The target is a YHS domain-containing protein from Bacteroidota. Its binding site combines helical surface with neighboring loops, and our binder is a helical miniprotein of 71 residues.

Target sequence: MKTKITLILLLICLVAKTQNSHNYIKKDYVLNGYDLVSYFNNQIMEGDKNKFTLKYQNQLYAFVSLENLKTFEQGPEKYIPQYGGHCSYAMATLGKKVSPNPEVFEIREGKLYFFHRQKGKENWQNGDTKALKKQADMNWIHITKI

Starting binder: DDETREEIESILMDLYFSPAFQRAFYRLLRRSGVVPPADASDEEANREAEREMQRQYNAFMRRLFDAFLDQ

Structure prediction before any mutation:
Amino acid sequence: MKTKITLILLLICLVAKTQNSHNYIKKDYVLNGYDLVSYFNNQIMEGDKNKFTLKYQNQLYAFVSLENLKTFEQGPEKYIPQYGGHCSYAMATLGKKVSPNPEVFEIREGKLYFFHRQKGKENWQNGDTKALKKQADMNWIHITKI
Amino acid sequence: DDETREEIESILMDLYFSPAFQRAFYRLLRRSGVVPPADASDEEANREAEREMQRQYNAFMRRLFDAFLDQ
Repeated sequence: MKTKITLILLLICLVAKTQNSHNYIKKDYVLNGYDLVSYFNNQIMEGDKNKFTLKYQNQLYAFVSLENLKTFEQGPEKYIPQYGGHCSYAMATLGKKVSPNPEVFEIREGKLYFFHRQKGKENWQNGDTKALKKQADMNWIHITKI
Repeated sequence: DDETREEIESILMDLYFSPAFQRAFYRLLRRSGVVPPADASDEEANREAEREMQRQYNAFMRRLFDAFLDQ
């Protein structure tokens, strides 16, 4: 009984770790060390990789301040972008992990979305965004569950 | 390596967003009979053809991503 429950819990943890391991990492940092908290204040800021870094779920994050680092630490999942930070439009239409431009983003319903280029953001915003989001969510589940 | 992969991604996404390339692809689909010609008197048929051409375009681009990036 305990052994089967332990194995089920380990499998659940492994699936959760696999989902987080799909984050876009560049130069060792999630989102190339851009401060993910700053986007929720409509600011695009490169974090200080020498002063304000945090390891969360075995991945590195950088921040512009101790305040932002502590804000992230209190609720990291709020600030981690959808689709691991990959282009939301390409996830919707192609089902592919395409690298983001850290300067092209949208906060929508409290969630952070990135795009490869401004054109993808425009198509996302000017299209049926609800349908695009639904498709991107489905494609992301498919990619990360295998 | 990661930089080469991202360069290829950039090239493919530039192609995907190119209006000239998309228009040329749509012309080929119409000339090949995949969708009917545009008919100003039948707006629903034109919208359905546009949706079908978009599906075919996205499927083609997915195959290019697979071929160059092994996704």

On the target, Tyr89, Ala90, Thr93 and Leu94 offer a largely nonpolar helical patch, with Lys119 and Gly120 nearby. The loops supply Tyr24 to Lys26, Lys96 to Ser99, His116 and Arg117. The binder meets them with its first and third helices.

Every structure and binding outcome here is computed, and none comes from a measurement. We compare each variant with the baseline, the best design up to that point.

## Variant 1: Y16H

We begin with binder Tyr16, which packs against target Tyr89 and Leu94 and hydrogen-bonds to Thr93. For binding to the target, Y16H is predicted to be strongly unfavorable.

Histidine keeps those contacts, so they do not explain the drop. Farther away, binder Glu6 loses its hydrogen bond to target Tyr24 and its packing on Ser99, which may reflect a shift of the helix.

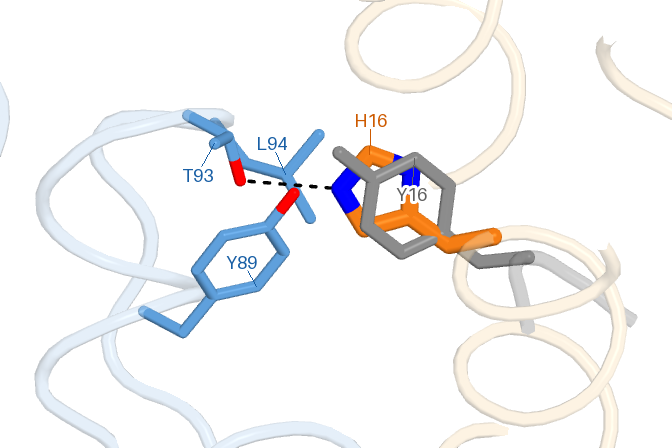
Y16H beside target Tyr89, Thr93 and Leu94, with the old side chain gray, the new one orange and target residues blue. Each close-up shows one of several predicted models, with close polar atoms joined by dashes; the text goes by what most predictions agree on, which may be fewer bonds.

## Variant 2: E6K, S10A, Y16E, F17A

Binder Glu6 engages target Tyr24, Lys26 and Ser99, and Ser10 hydrogen-bonds to Arg117. The binder's Tyr16 and Phe17 share target Tyr89, with Phe17 also covering Lys119 and Gly120. In predicted binding, this variant is severely impaired.

The model cannot place it reliably. Losing both aromatic rings and reversing a charge near target Lys26 are plausible causes, but we cannot separate them.

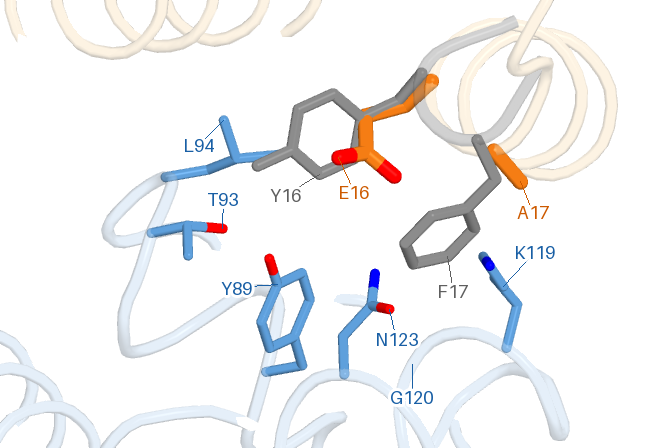
F17A and Y16E, overlaid on the baseline pose, near target Tyr89, Thr93, Leu94 and Lys119.

## Variant 3: Q71E

Gln71, the binder's last residue, has no lasting contact with the target. The Q71E mutant is expected to bind about as well as the baseline.

The glutamate does form a salt bridge with target Lys96. An exposed ion pair at a mobile chain end probably adds little, and we keep Gln71.

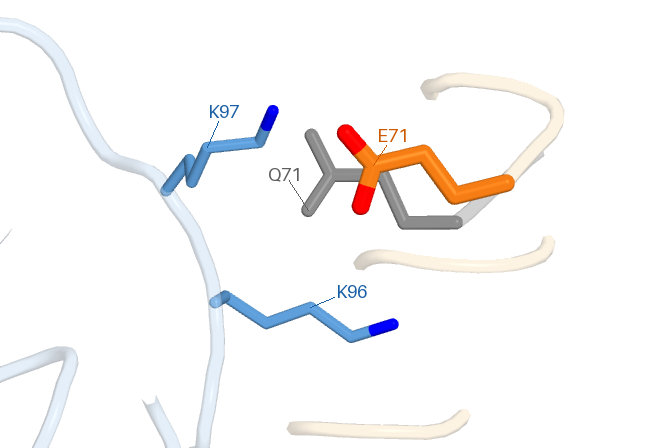
Q71E with target Lys96 and Lys97.

## Variant 4: D2Q

At the other end, binder Asp2 also has no steady partner on the target. The prediction for D2Q is favorable.

Glutamine hydrogen-bonds to the backbone of target Ile25 and packs against Lys26. Its extra length and its amide, which can donate to a backbone carbonyl, likely suit this loop. This becomes our baseline.

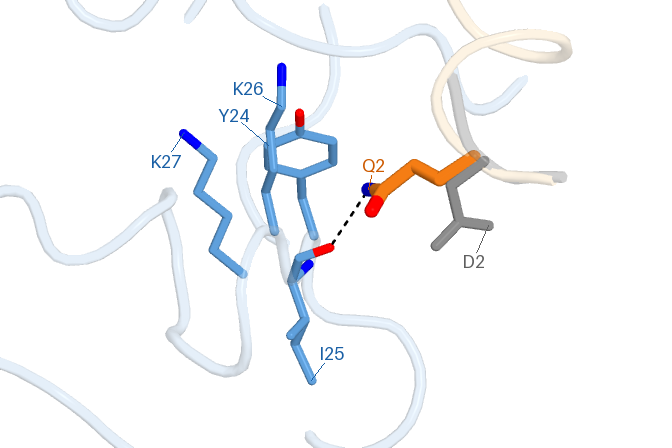
D2Q beside target Tyr24, Ile25, Lys26 and Lys27.

## Variant 5: E9K, S10E, R62E, F65L

Binder Glu9 hydrogen-bonds to target Ser99, and Ser10 to Arg117. On the third helix, Arg62 bonds to the backbone of target Thr93 and rests on Leu94, while Phe65 covers Leu94, Lys96 and Val98. Computed binding is badly impaired.

No dependable bound arrangement emerges. Lysine cannot accept hydrogen bonds as Glu9 does, which may contribute, though any of the four substitutions could share the blame.

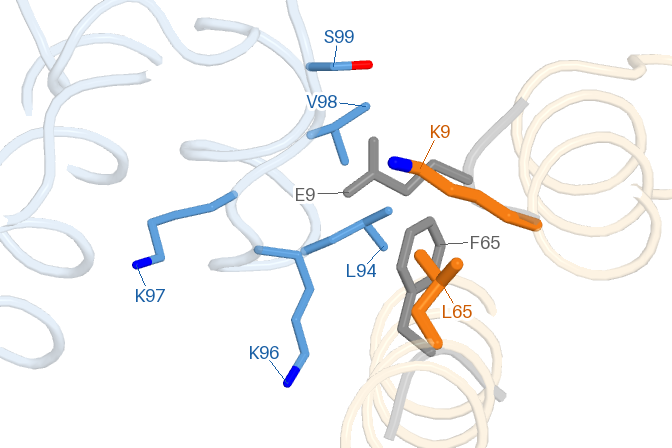
F65L and E9K, laid onto the baseline pose, with target Leu94, Lys96, Val98 and Ser99.

## Variant 6: M13F

Binder Met13 nestles among target Ala90, Val98 and His116. The M13F mutant is predicted to bind less avidly than the baseline.

The ring keeps Ala90 and His116 and reaches Cys87 and Leu94, but gives up Val98. Binder Ser10 switches from target Arg117 to His116, and Phe65 leaves Lys96. A rigid ring may fit this hollow less comfortably than a flexible methionine.

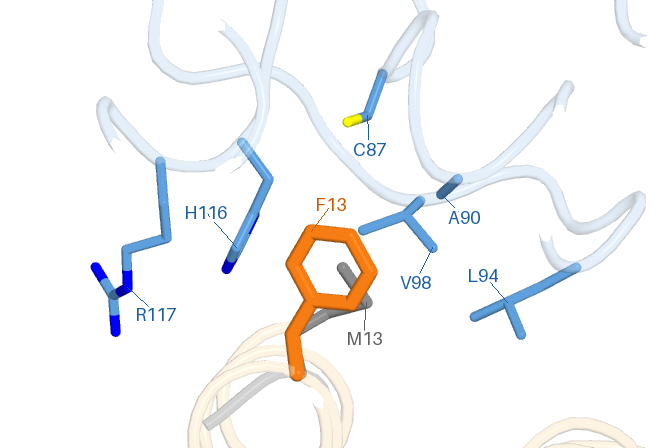
M13F among target Cys87, Ala90, Leu94, Val98 and His116.

## Variant 7: N58Q

Binder Asn58 only grazes target Thr93 and Leu94. N58Q has essentially no predicted effect on binding.

The longer amide stays just as peripheral, which probably explains the tie. A salt bridge appears between binder Asp70 and target Lys96 without evident benefit, and Asn58 stays.

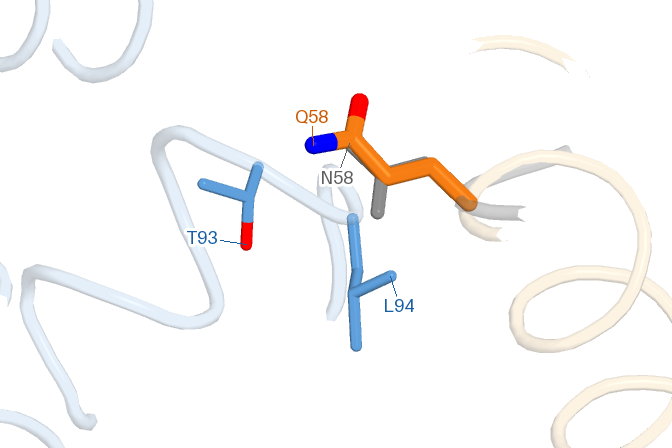
N58Q next to target Thr93 and Leu94.

## Variant 8: E9G, M13F, D14Y, R62N

These substitutions replace binder Glu9 at target Ser99, Met13 in its hollow, Asp14 in a salt bridge with Arg117, and Arg62 at Thr93 and Leu94. Binding-wise, the modelled variant is greatly impaired.

Its position on the target is uncertain. M13F already costs something alone, and removing two interface carboxylates while putting glycine in a helix may compound that.

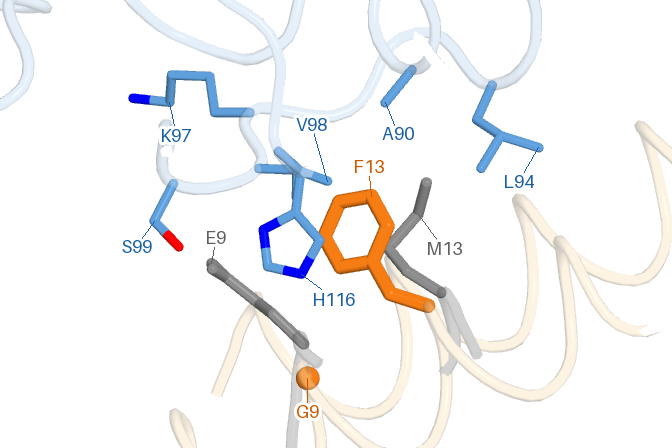
M13F and E9G, superimposed on the baseline pose, near target Ala90, Val98, Ser99 and His116.

## Variant 9: E9N, N58Q, R62M, D66S

Binder Glu9 bonds to target Ser99, Asn58 and Arg62 lie by Thr93 and Leu94, and Asp66 pairs with Lys96. This mutant is expected to bind far less avidly than the baseline.

Asn9 packs on target Val98 but misses Ser99, and Gln58 remains marginal. Met62 keeps Leu94 without the bond to Thr93, while Ser66 trades the salt bridge for a hydrogen bond. Since N58Q is neutral alone, the weakened polar network elsewhere is the likelier cause.

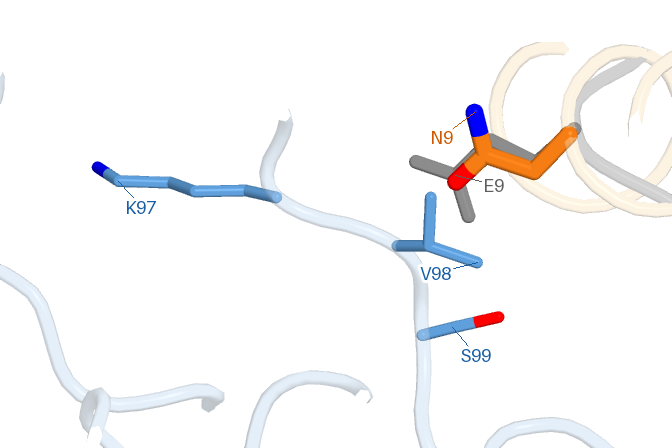
E9N beside target Lys97, Val98 and Ser99.

## Variant 10: Y16H, F17L, P19D, Q22R

Binder Tyr16 contacts target Tyr89, Thr93 and Leu94, and Phe17 lies across Tyr89, Lys119 and Gly120. Pro19 and Gln22, on the second helix, have no steady target contacts. Together, the substitutions are predicted to be favorable.

His16 holds Thr93 and Leu94, Leu17 keeps the phenylalanine's partners and adds Arg117, and Asp19 forms a salt bridge with Lys119. Arg22 finds no partner. Elsewhere in the binder, Ser10 moves from target Arg117 to His116, Asn58 settles on Thr93, and Phe65 leaves Lys96 and Val98.

Recall that Y16H fares badly alone. Its new neighbors may compensate, but we cannot credit any single substitution. All four enter the baseline.

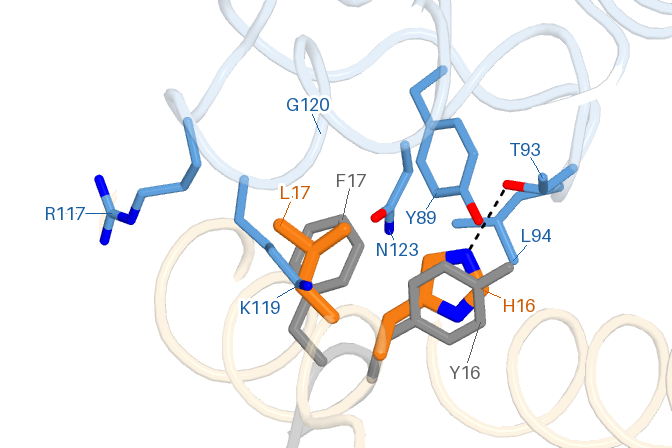
F17L and Y16H with target Tyr89, Thr93, Leu94, Arg117, Lys119 and Gly120.

## Variant 11: S10D, M13L, D14E, H16N

Binder Ser10 now bonds to target His116, Met13 fills its hollow, Asp14 pairs with Arg117, and His16 holds Thr93 and Leu94. Predicted binding for this variant is heavily impaired.

Asp10 and Glu14 both form salt bridges with target Arg117. However, Leu13 loses Ala90, and Asn16 only brushes Thr93 and Leu94. Added charge pairing apparently fails to make up for a looser fit against the target helix.

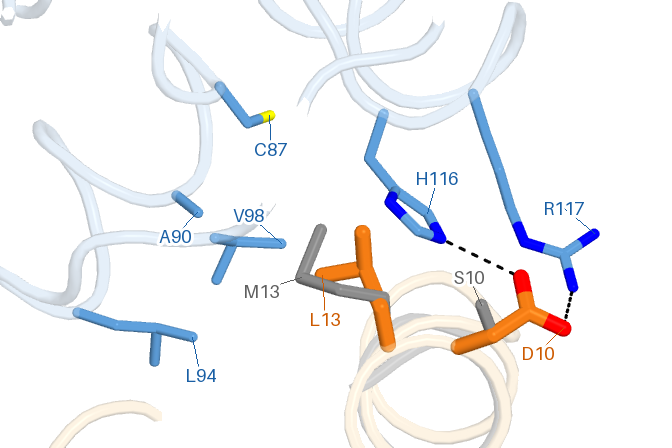
M13L and S10D near target Ala90, Val98, His116 and Arg117.

## Variant 12: E6V, E9L, S10H, D66G

Binder Glu6 engages target Tyr24, Lys26 and Ser99, Glu9 contacts Val98 and Ser99, Ser10 bonds to His116, and Asp66 pairs with Lys96. The model expects this mutant to bind much less avidly than the baseline.

Val6 and Gly66 lose touch with the target, while Leu9 and His10 merely pack on Val98 and His116, respectively. Binder Gln2 also leaves its loop. Stripping so many polar contacts probably accounts for the decline.

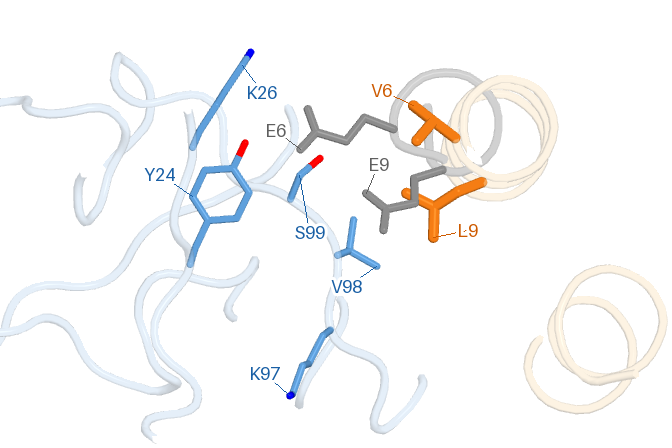
E9L and E6V with target Tyr24, Lys26, Val98 and Ser99.

## Variant 13: R62S

In the current baseline, binder Arg62 simply packs on target Leu94. R62S has no appreciable effect on predicted binding.

Serine still touches Leu94 and hydrogen-bonds to its backbone, while binder Phe65 regains target Lys96 and Val98. Neither length nor positive charge seems essential here. With no gain, we retain Arg62.

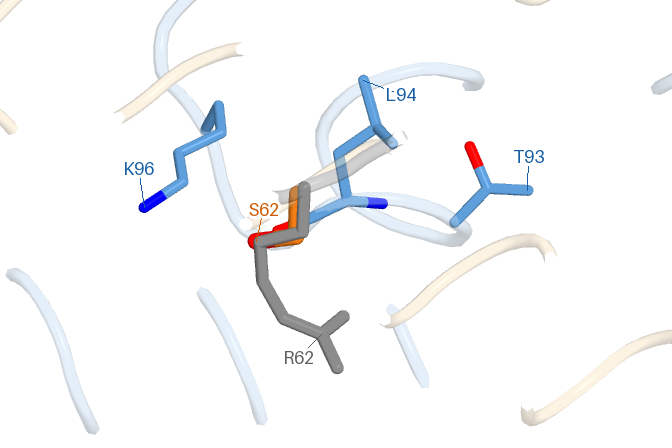
R62S beside target Thr93, Leu94 and Lys96.

## Variant 14: E6R, R62K, F65Y, D70E

Binder Glu6 pairs with target Lys26 and contacts Tyr24 and Ser99. Arg62 and Phe65 rest on Leu94, and Asp70 skims Lys96. In computed binding, the variant is impaired.

Lys62 and Tyr65 both pack on Leu94 and Lys96, and Glu70 remains marginal. Arg6 loses the glutamate's contacts and puts positive charge near target Lys26, while binder Gln2 lets go of that loop. Repulsion is a reasonable suspect, though E6R is not tested alone.

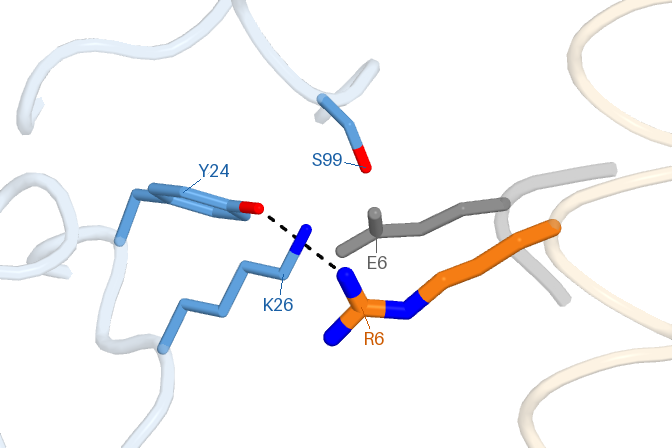
E6R near target Tyr24, Lys26 and Ser99.

## Variant 15: M13S

We return to binder Met13, packed against target Ala90, Val98 and His116. By prediction, the M13S mutant should bind less avidly than the baseline.

Serine scarcely reaches Val98 and His116. Binder Phe65 regains target Lys96 and Val98, but His16 loses its bond to Thr93 and Gln2 its packing on Lys26. A small polar residue probably underfills the hollow. Together with M13F, this suggests that both size and shape matter.

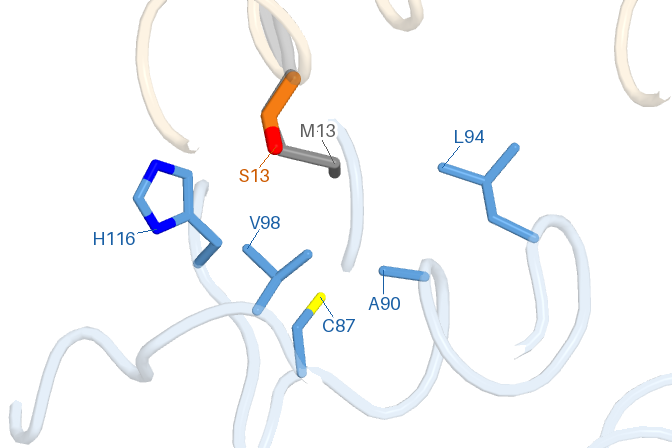
M13S among target Ala90, Leu94, Val98 and His116.

## Variant 16: M13V, L17A, M61A, R62I

Binder Met13 occupies the hollow, and Leu17 spans target Tyr89, Arg117, Lys119 and Gly120. Met61 brushes target Leu94, where Arg62 also packs. This combination is predicted to be highly unfavorable.

Val13 loses Ala90, Ala17 makes only a glancing contact with Lys119, and binder His16 loses its bond to Thr93. Ala61 and Ile62 both pack on Leu94, so reduced nonpolar bulk on the first helix seems the likelier problem.

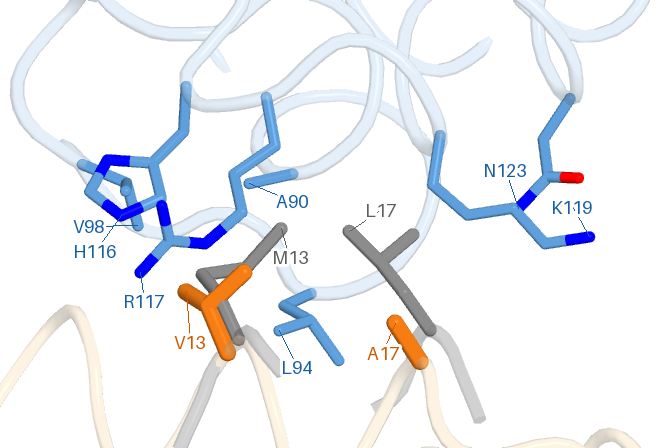
M13V and L17A with target Ala90, Val98, His116, Arg117 and Lys119.

## Variant 17: D70E

Binder Asp70, in the tail, makes only slight contact with target Lys96. Binding-wise, the D70E variant is predicted to be essentially unchanged.

Glutamate has no steady contact at all. There is probably little to lose at this position, and Asp70 stays.

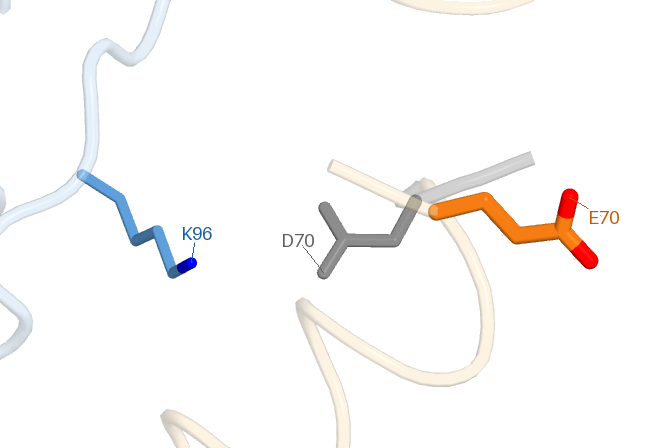
D70E near target Lys96.

## The overall design

The best design is variant 10, carrying D2Q, Y16H, F17L, P19D and Q22R. It is predicted to bind far better than the starting binder, with a confidently modelled interface.

Final binder: DQETREEIESILMDLHLSDAFRRAFYRLLRRSGVVPPADASDEEANREAEREMQRQYNAFMRRLFDAFLDQ

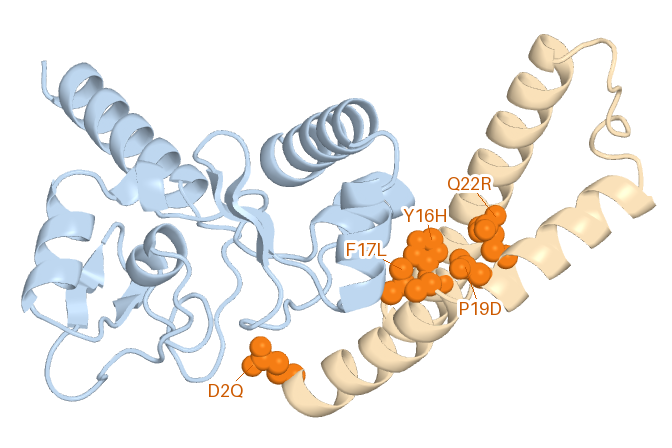
The final complex, with the target pale blue, the binder pale orange, and side chains that differ from the start as orange spheres.

## What this target wants

The predictions favor an interface carried mainly by the binder's first helix. At position 13, they prefer flexible, nonpolar methionine against target Ala90, Val98 and His116, over either phenylalanine or serine. Position 17 appears to need nonpolar bulk over target Tyr89 and Gly120. Position 16 suits a ring that hydrogen-bonds to target Thr93, though histidine is favored only alongside the other substitutions of variant 10.

Around that center, the favored design offers polar partners: Gln2 for the backbone of target Ile25, Glu9 for Ser99, and Ser10 for His116. Its acidic residues face the target's basic ones, with Glu6 at Lys26, Asp14 at Arg117, Asp19 at Lys119 and Asp66 at Lys96. Of these polar contacts, only Gln2 is supported by a single substitution.

The third helix adds packing on target Thr93 and Leu94 through Asn58, Arg62 and Phe65, with some freedom at positions 58 and 62. The predictions argue against positive charge at position 6, stripping the interface carboxylates, or shrinking the central side chains, and they give little reward for extra salt bridges from the tail.